# Side Chains at an Interface: A Minibinder for a DUF2087 Domain-Containing Protein

The target is a DUF2087 domain-containing protein from Bifidobacterium.

Target sequence: MREHIDTTLRECRMLLTMLRTPKLRQMLVRVLAAQDDQDTRNNTANAANAAASTIIPTTITVEEPLRQLSWLHDDGTLSNEDLTAAADDIKLLLGDTAILEMPRITQLPSDNASRIRILTTIIERVFTNLGPRPQLSEPELNARLAMLVDEVAVIRRYAVDYGILKRSPDGSVYWYSATAKNTF

Starting binder sequence: DIFRKLRKIAFEAEEEFKDDPEKMEKFFEKFGRFVNKVQNYLESEESDSSEDFFEEELEDLYDFFEELIEEE

Folding the sequences together gives this model.
């Protein structure tokens, strides 16, 4: 697990929360607008005229909720290097090898709908790459589950109890049942 | 992280052997035994570091993977 990727995901979630919260959104807009004004003054042919006509120091104080964004400095400037690194993290997570970067699941959610959804995702991942083999023995199922979850036996039992995972009467084989998605 | 390394070799084996069920089964039998050993070790409160302890066995697993690729 890469610590930088975890930070990127947390900050993306924080940013989405700030954008949907009007007061936090307005704080972010003020910081970004002040930065754009400063960039415009620095890049225009009128930079000397702007300095002479407006001598108000541009002091940008980034308030505490916004300081949690690692790419936003206290003076309101943006780190393009950090933003690029964060975008590269997202690109990695959207790729075929994203599973390598995901943490193992330590706990299931308490509500049944979320629990069924997560269990289904776990079992689908296990069975997606079996090639022509539609069934797994319990030892192989356990090994593949261990790649995704901490408590393998608990997850296997829940998946069977919810009907997502089927097992033979003698317990020799397991298979995924897409029918469970459609059963309440 | 030992599980990241385990996921990596499992991912490679799944792609390499997806059309060869016999080799897939051979690999995952050995893989499963190693995974069980890792999980048992991590459940022990006597363990200090899992990564260094398992490096030789992980390398052996990669050697077995390469042997299966070359097997006719």
């Amino acid at each position: 697990m890469r610590e930088h990727i975890d930070t990127t995901l947390r900050e993306c979630r924080m940013l989405l929360t700030m954008l949907r919260t009007p007061k936090l959104r307005q704080m972010l807009v003020r910081v970004l607008a002040a930065q754009d004004d400063q960039d415009t003054r620095n890049n225009t042919a009128n930079a000397a005229n702007a300095a002479a006509s407006t001598i108000i120091p541009t002091t940008i104080t980034v308030e505490e909720p916004l300081r949690q964004l690692s790419w936003l400095h206290d003076d309101g400037t943006l780190s393009n290097e950090d933003l690029t690194a964060a975008a590269d993290d997202i690109k990695l997570l959207l790729g075929d090898t994203a599973i390598l970067e995901m943490p193992r699941i330590t706990q299931l959610p308490s509500d049944n709908a979320s629990r069924i959804r997560i269990l289904t995702t776990i079992i689908e991942r296990v069975f997606t790459n079996l090639g022509p083999r539609p069934q797994l023995s319990e030892p192989e199922l356990n090994a593949r589950l261990a790649m995704l979850v901490d408590e393998v036996a608990v997850i296997r039992r829940y998946a069977v109890d919810y009907g997502i995972l089927k097992r033979s009467p003698d317990g020799s084989v397991y298979w995924y049942s897409a029918t469970a998605k459609n059963t309440f | 992280d030992i599980f990241r390394k385990l996921r990596k070799i499992a991912f490679e084996a799944e792609e390499e052997f997806k059309d060869d069920p016999e080799k897939m089964e051979k690999f995952f039998e050995k893989f499963g035994r190693f995974v069980n050993k890792v999980q048992n070790y991590l459940e022990s409160e006597e363990s200090d570091s899992s990564e260094d302890f398992f490096e030789e066995e992980l390398e052996d697993l990669y050697d077995f993977f390469e042997e299966l690729i070359e097997e006719e």

The structures here are computed models, and the verdicts on each design come from predicted interface quality, not from measured affinity.

## 1. M24Q, E25K and F31M

The first design carried three mutations on the binder's second helix: M24Q, E25K and F31M. The interface with the target after these changes was plausibly more stable, and the triple mutant became the working design.

Met24 had made only slight contact with the target's Asn129, Arg133 and Arg144; Gln24 formed a hydrogen bond to Arg144. Residue 25 went from no lasting contact as Glu to light contact with the target's Arg133 and Glu140 as Lys. Phe31 had packed against Ala143 and Met147, and the smaller Met31 kept only Ala143. Elsewhere, the binder's Glu29 gained a hydrogen bond to Ser137 of the target. A polar side chain at position 24 may suit the nearby arginines better than Met did, but the three mutations were not separated.

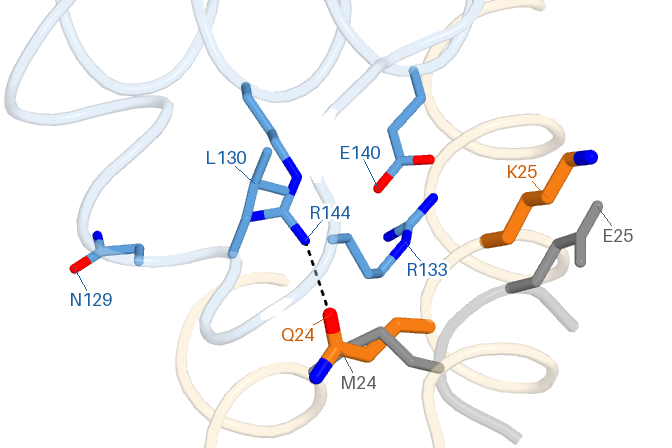
Close-up of M24Q and E25K, with the old side chains in gray, the new ones in orange and the target's Asn129, Leu130, Arg133, Glu140 and Arg144 in blue. In every panel, a dashed line is a polar contact in that particular model; the text counts only contacts that most of the models share.

## 2. E29R

The next design made one mutation on the second helix, E29R. The sequence containing it was predicted to bind the target more loosely, so Glu29 stayed.

Glu29 had hydrogen-bonded to the target's Ser137 and packed on Pro139 and Glu140, despite lying close to the like charge of Glu140. Arg29 might have been expected to welcome that acidic neighbor, yet it held no lasting contact in the model. The loss of the Ser137 hydrogen bond and the local packing probably outweighed any relief of charge repulsion.

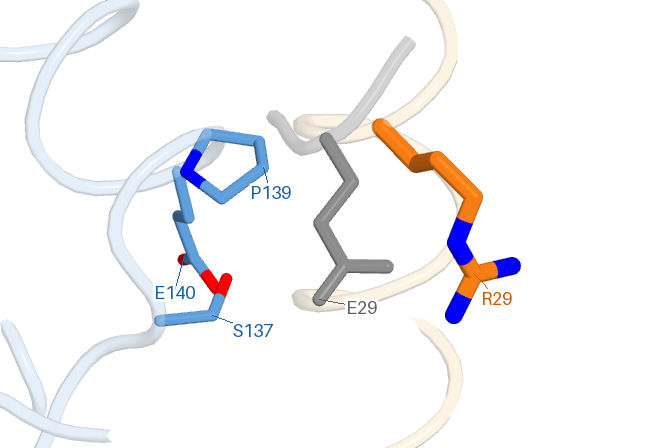
Close-up of E29R beside the target's Ser137, Pro139 and Glu140.

## 3. R7K

On the binder's first helix, R7K exchanged one basic residue for another. Relative to the working design, predicted binding persisted essentially unchanged, and Arg7 was retained.

The side chain of Arg7 had hydrogen-bonded to the target's backbone at Ile99, Met102 and Met147, while packing on Arg104 and Met147. Lys7 kept the backbone bonds at Ile99 and Met102, lost the one at Met147, and packed on Leu100 as well as the two earlier neighbors. A long, positively charged side chain appeared to be enough here, with either residue able to supply it.

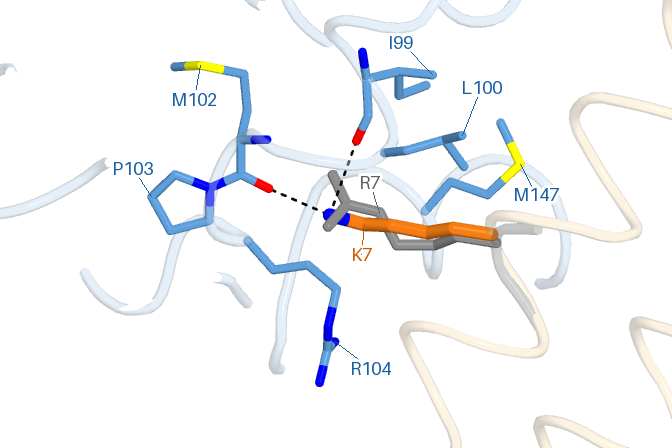
Close-up of R7K with the target's Ile99, Leu100, Met102, Pro103, Arg104 and Met147.

## 4. G32A, V35I, N36E and Q39I

Four mutations were placed together along the second helix: G32A, V35I, N36E and Q39I. With them applied, binding to the target was presumably reduced, and by a large margin; the working design stood.

Before the change, Gly32 had lain lightly against the target's Pro139 and Ala143, Val35 had packed on Ala146, Asn36 had hydrogen-bonded to Asn142, and Gln39 had packed on Val152. The model gave no dependable placement for the mutant, so its new contacts cannot be read. Added bulk at positions 32, 35 and 39, or a charge in place of neutral Asn36, could each have contributed, but nothing here tells them apart.

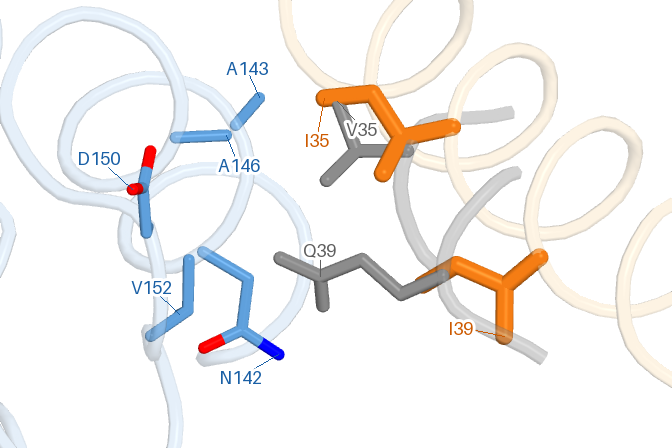
Close-up of V35I and Q39I near the target's Asn142, Ala143, Ala146, Asp150 and Val152.

## 5. F28Y

A single change was made to the second helix of the binder: F28Y. The predicted outcome for binding was no real change, and Phe28 remained in the working design.

Phe28 had packed on the target's Glu140 and Arg144, and Tyr28 did the same. Around it, the binder's Arg7 gained packing on Leu100 and Met31 gained packing on Met147, while Ala10 lost Met147 and Glu14 lost Asn129. Tyr preserves the aromatic ring and adds a hydroxyl, which in this setting seemed to be tolerated without bringing a benefit.

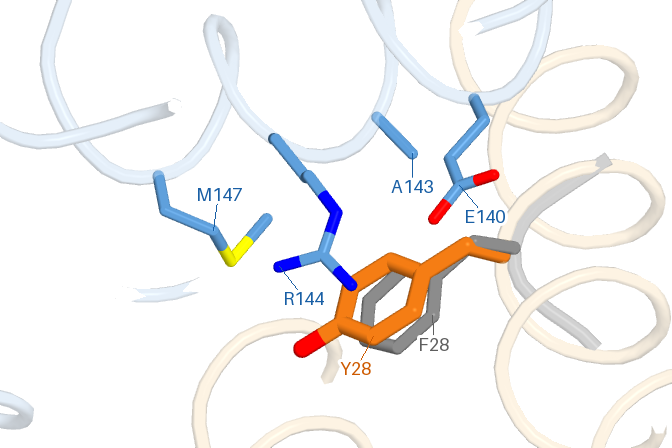
Close-up of F28Y with the target's Glu140, Ala143, Arg144 and Met147.

## 6. R4Y, Q24Y and Q39L

This design combined R4Y on the first helix with Q24Y and Q39L on the second. The interface with the target after these mutations was plausibly much less stable, and none was carried forward.

Arg4 had made no lasting contact; Tyr4 only grazed the target's Arg2 and Leu100. Tyr24 kept the hydrogen bond to Arg144 and added packing on Leu130, and Leu39 still packed on Val152 as Gln39 had. The binder's Lys25 even gained a salt bridge with Glu140. The contacts therefore do not explain the large predicted loss, and no single mutation can be blamed.

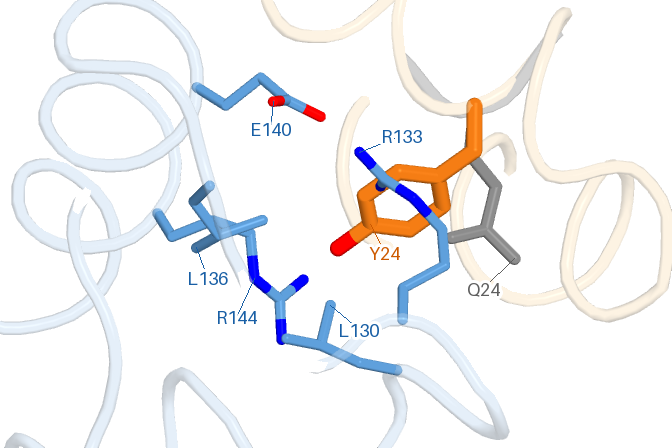
Close-up of Q24Y with the target's Leu130, Arg133, Leu136, Glu140 and Arg144.

## 7. R7I, K25E, V35P and Q39P

Four mutations came together: R7I on the first helix, and K25E, V35P and Q39P on the second. The sequence containing them was predicted to bind the target more loosely, so the working design was unchanged.

Ile7 packed on the target's Ala146 and Met147 but lost all of Arg7's hydrogen bonds to the backbone. Glu25 gained a salt bridge with Arg133, though it also sat near the like charge of Glu140. Pro35 and Pro39 lost the packing on Ala146 and Val152, and the binder's Asn36 lost its hydrogen bond to Asn142. Proline is poorly suited to the middle of a helix, which may have contributed, as may the loss of polar contacts at position 7.

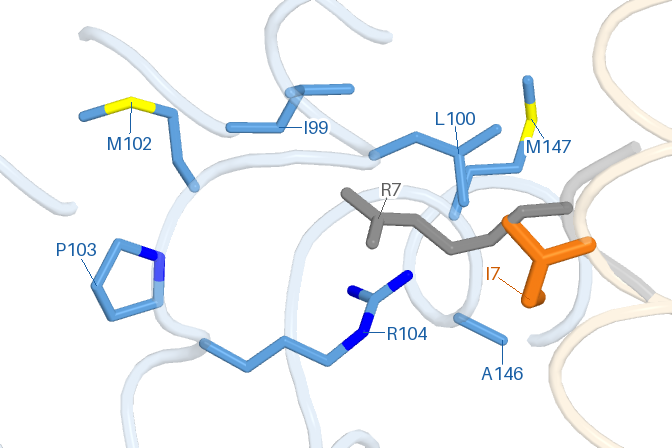
Close-up of R7I with the target's Ile99, Leu100, Met102, Pro103, Arg104, Ala146 and Met147.

## 8. R4D

One mutation near the start of the first helix, R4D, reversed the charge at that position. Relative to the working design, predicted binding improved, and Asp4 was carried forward.

Neither Arg4 nor Asp4 made a lasting contact of its own. The target's Arg2 and Arg104 lie in this region, so an acidic residue may simply be a more favorable neighbor than a basic one. The binder's Glu14 also gained a salt bridge with Arg125 and packing on Met147, although the model does not show how those gains are linked to position 4.

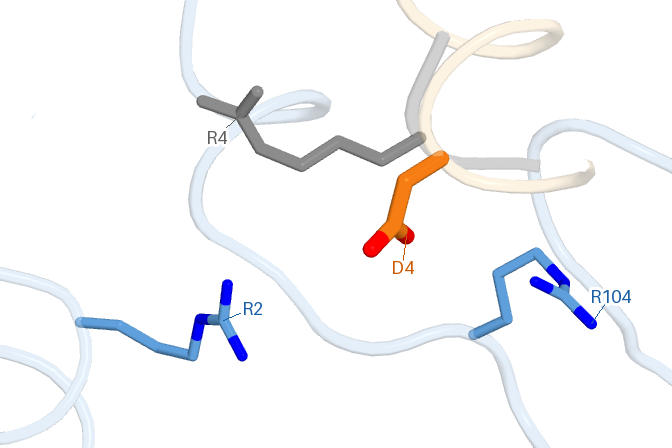
Close-up of R4D near the target's Arg2 and Arg104.

## 9. F28Y

The mutation F28Y was made again, now in the background containing Asp4. With it applied, binding to the target was presumably reduced, and Phe28 was kept.

Both Phe28 and Tyr28 packed on the target's Glu140, Ala143 and Arg144. The differences lay elsewhere: the binder's Glu14 lost its salt bridge with Arg125 and its packing on Asn129, and Phe11 lost Ile99, while Phe3 gained Ala146. The added hydroxyl brought no new contact in either background, and its cost seems to depend on the surrounding sequence.

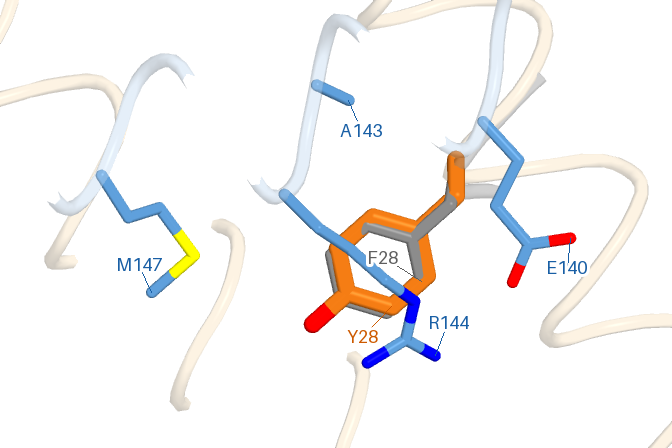
Close-up of F28Y, in the background with Asp4, beside the target's Glu140, Ala143, Arg144 and Met147.

## 10. R7M, F11Y, E14D and P21A

A four-part change was made to the binder: R7M, F11Y and E14D on the first helix, and P21A on the second. The predicted outcome for binding was a decline, and the working design was retained.

Met7 packed on the target's Ala146 and Met147 but lost Arg7's backbone hydrogen bonds. Tyr11 gained a hydrogen bond to the backbone of Met147, yet gave up packing on Asp96, Thr97 and Leu100. Asp14 kept the salt bridge with Arg144 but lost the one with Arg125, and Ala21 kept Arg133 but lost Pro132. The shorter acid at position 14 and the uncharged residue at position 7 are both plausible contributors, though the mutations were not tested apart.

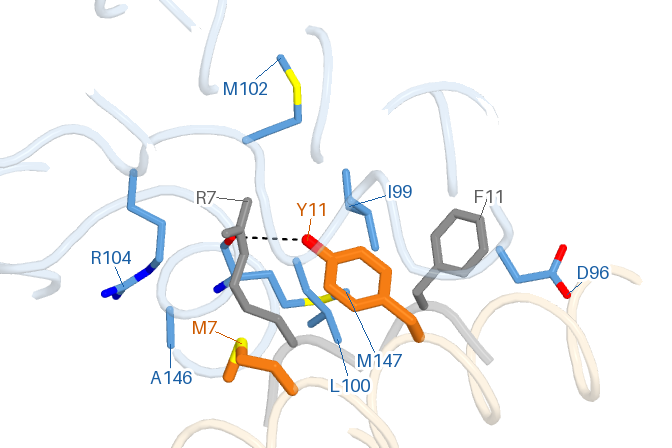
Close-up of R7M and F11Y with the target's Asp96, Ile99, Leu100, Met102, Arg104, Ala146 and Met147.

## 11. E14T

On the first helix, E14T replaced an acid with a small, neutral residue. The interface with the target after this mutation was plausibly less stable, and Glu14 stayed in place.

Glu14 had formed salt bridges with the target's Arg125 and Arg144 and packed on Asn129 and Met147. Thr14 held none of these contacts. With only this residue altered, the loss of negative charge facing two arginines is a likely reason for the decline.

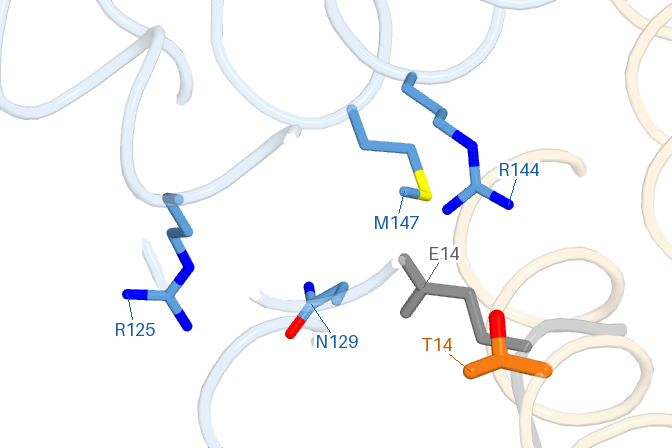
Close-up of E14T with the target's Arg125, Asn129, Arg144 and Met147.

## 12. R7Q, E29D and M31E

This design joined R7Q on the first helix to E29D and M31E on the second. The sequence containing all three was predicted to bind the target far more loosely, and it was set aside.

Gln7 kept a hydrogen bond to the backbone of Met147 but lost those at Ile99 and Met102. Asp29 kept the bond to Ser137 but not the packing on Pro139 and Glu140. Glu31 still packed on Ala143, as Met31 had. The binder's Asp4 gained a salt bridge with Arg104, which evidently did not compensate. Loss of positive charge at position 7 may have mattered, but the share of each mutation is unknown.

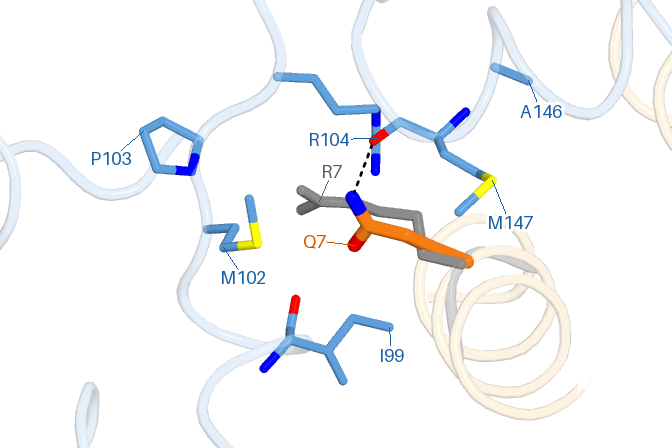
Close-up of R7Q with the target's Ile99, Met102, Pro103, Arg104, Ala146 and Met147.

## 13. F3L, R7K, A10G and D48E

Three mutations on the first helix, F3L, R7K and A10G, were combined with D48E in a loop. Relative to the working design, predicted binding improved, and all four were carried forward.

Leu3 packed on the target's Arg104, as Phe3 had. Lys7 kept the hydrogen bond to the backbone of Met102 and packing on Met147, with fewer contacts overall than Arg7. Gly10 touched Met147 only lightly where Ala10 had packed on it, and residue 48 made no lasting contact in either form. Meanwhile, the binder's Asp4 gained a salt bridge with Arg104, and Phe11 gained packing on Met147. Smaller side chains at positions 3 and 10 may have allowed this rearrangement, but the credit cannot be divided.

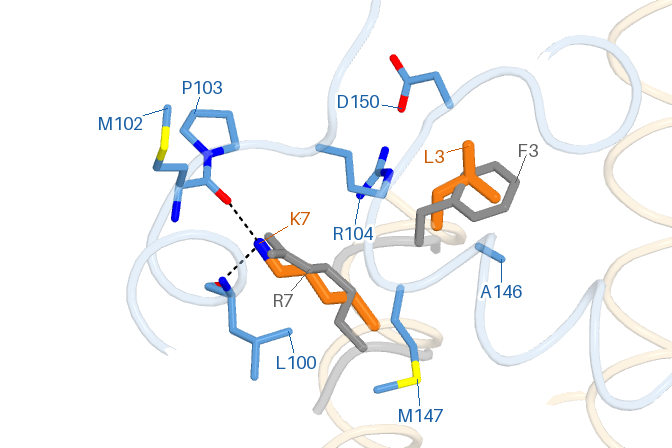
Close-up of F3L and R7K with the target's Leu100, Met102, Pro103, Arg104, Ala146, Met147 and Asp150.

## 14. L3E, F11L, Q24L and F28I

Four mutations were spread over both helices: L3E and F11L on the first, Q24L and F28I on the second. With them applied, binding to the target was presumably greatly reduced, and the working design was kept.

Leu3 had packed on the target's Arg104, Phe11 on Leu100 and Met147, and Phe28 on Glu140, Ala143 and Arg144, while Gln24 had hydrogen-bonded to Arg133 and Arg144. The mutant had no dependable modelled placement, so its contacts cannot be compared. Two aromatic rings and one polar side chain were lost together, which may account for the size of the drop.

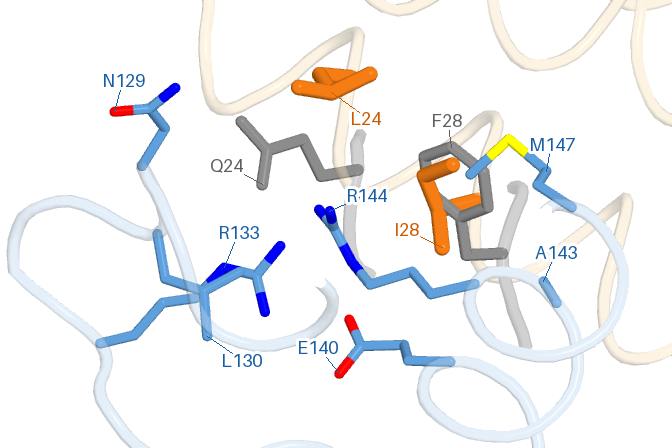
Close-up of Q24L and F28I with the target's Asn129, Leu130, Arg133, Glu140, Ala143, Arg144 and Met147.

## 15. F28R

A single change was made to the second helix of the binder: F28R. The predicted outcome for binding was a steep decline, and Phe28 was retained.

Phe28 had packed on the target's Glu140, Ala143 and Arg144. Once again the model offered no dependable placement for the mutant. Arg replaces an aromatic ring with a positive charge, probably an awkward exchange beside the target's Arg144, even with Glu140 nearby.

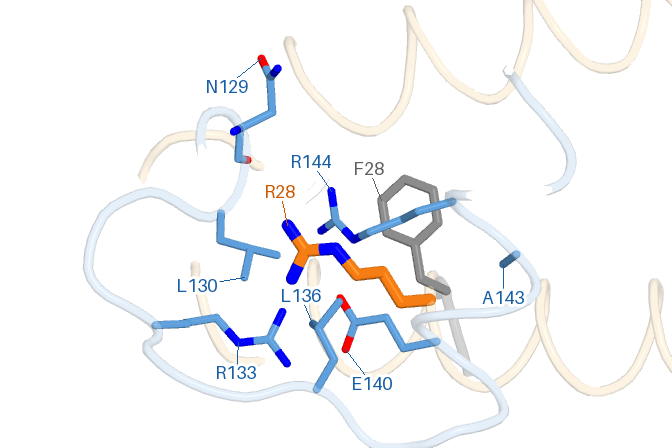
Close-up of F28R, with the variant laid onto the earlier design's pose, near the target's Asn129, Leu130, Arg133, Leu136, Glu140, Ala143 and Arg144.

## 16. F28W

The same position was then given a larger aromatic residue, F28W. The interface with the target after this mutation was plausibly much less stable, and Phe28 remained.

Trp28 still packed on the target's Glu140, Ala143 and Arg144. On the first helix, however, the binder's Asp4 lost its salt bridge with Arg104, Lys7 its hydrogen bond to the backbone of Met102, and Phe11 its packing on Met147. The greater bulk of Trp may have disturbed how the binder sat as a whole, despite the contacts preserved at position 28 itself.

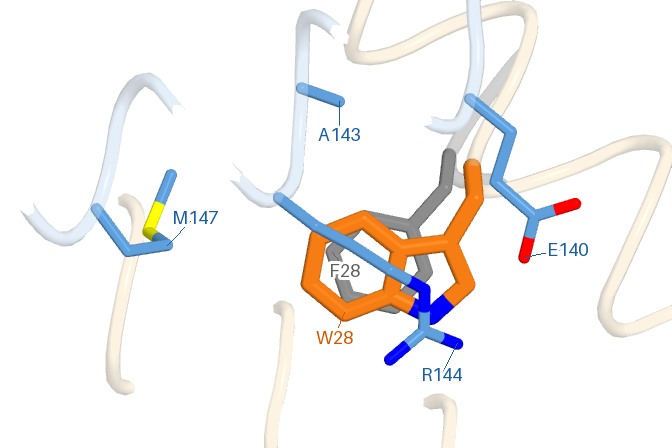
Close-up of F28W with the target's Glu140, Ala143, Arg144 and Met147.

## The final design

The best design overall was the one reached with F3L, R7K, A10G and D48E, which also carried R4D, M24Q, E25K and F31M. Its predicted interface was far better than that of the starting binder.

Final binder sequence: DILDKLKKIGFEAEEEFKDDPEKQKKFFEKMGRFVNKVQNYLESEESESSEDFFEEELEDLYDFFEELIEEE

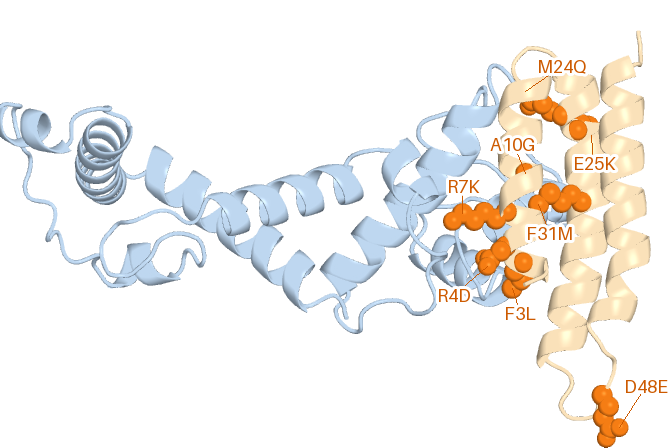
The whole final complex, with the target in pale blue, the binder in pale orange and the side chains that differ from the start shown as orange spheres.

## What this target wants from a binder

The predictions favor a binder that meets the target's arginines with acids and its hydrophobic patches with well-sized nonpolar side chains. The clearest evidence comes from positions changed alone. At position 14, Glu is favored, facing Arg125 and Arg144; Thr was worse, and Asp fared poorly in a combination. At position 28, Phe is favored against Glu140, Ala143 and Arg144: Tyr was neutral at one stage and harmful at another, while Arg and Trp were strongly unfavorable. At position 29, Glu is favored over Arg, with its hydrogen bond to Ser137. At position 4, Asp is favored over Arg, and in the final model it pairs with Arg104.

Position 7 appears to need a long, basic side chain that can reach the target's backbone near Met102. Arg and Lys were equivalent when exchanged alone, whereas Ile, Met and Gln appeared only in combinations that lost ground.

Other lessons are more tentative, because the mutations came in groups. Gln24 is a reasonable choice near Arg133 and Arg144, as are Phe11 against Leu100 and Met147, and Val35 against Ala146. Asn36 and Gln39 also belong to the final interface, through Asn142 and the backbone of Asp150. The predictions advise against putting proline into the second helix at positions 35 and 39, and against altering several of its contact residues at once. They also caution that preserved local contacts are no guarantee: Trp28 kept its neighbors while contacts on the other helix were lost.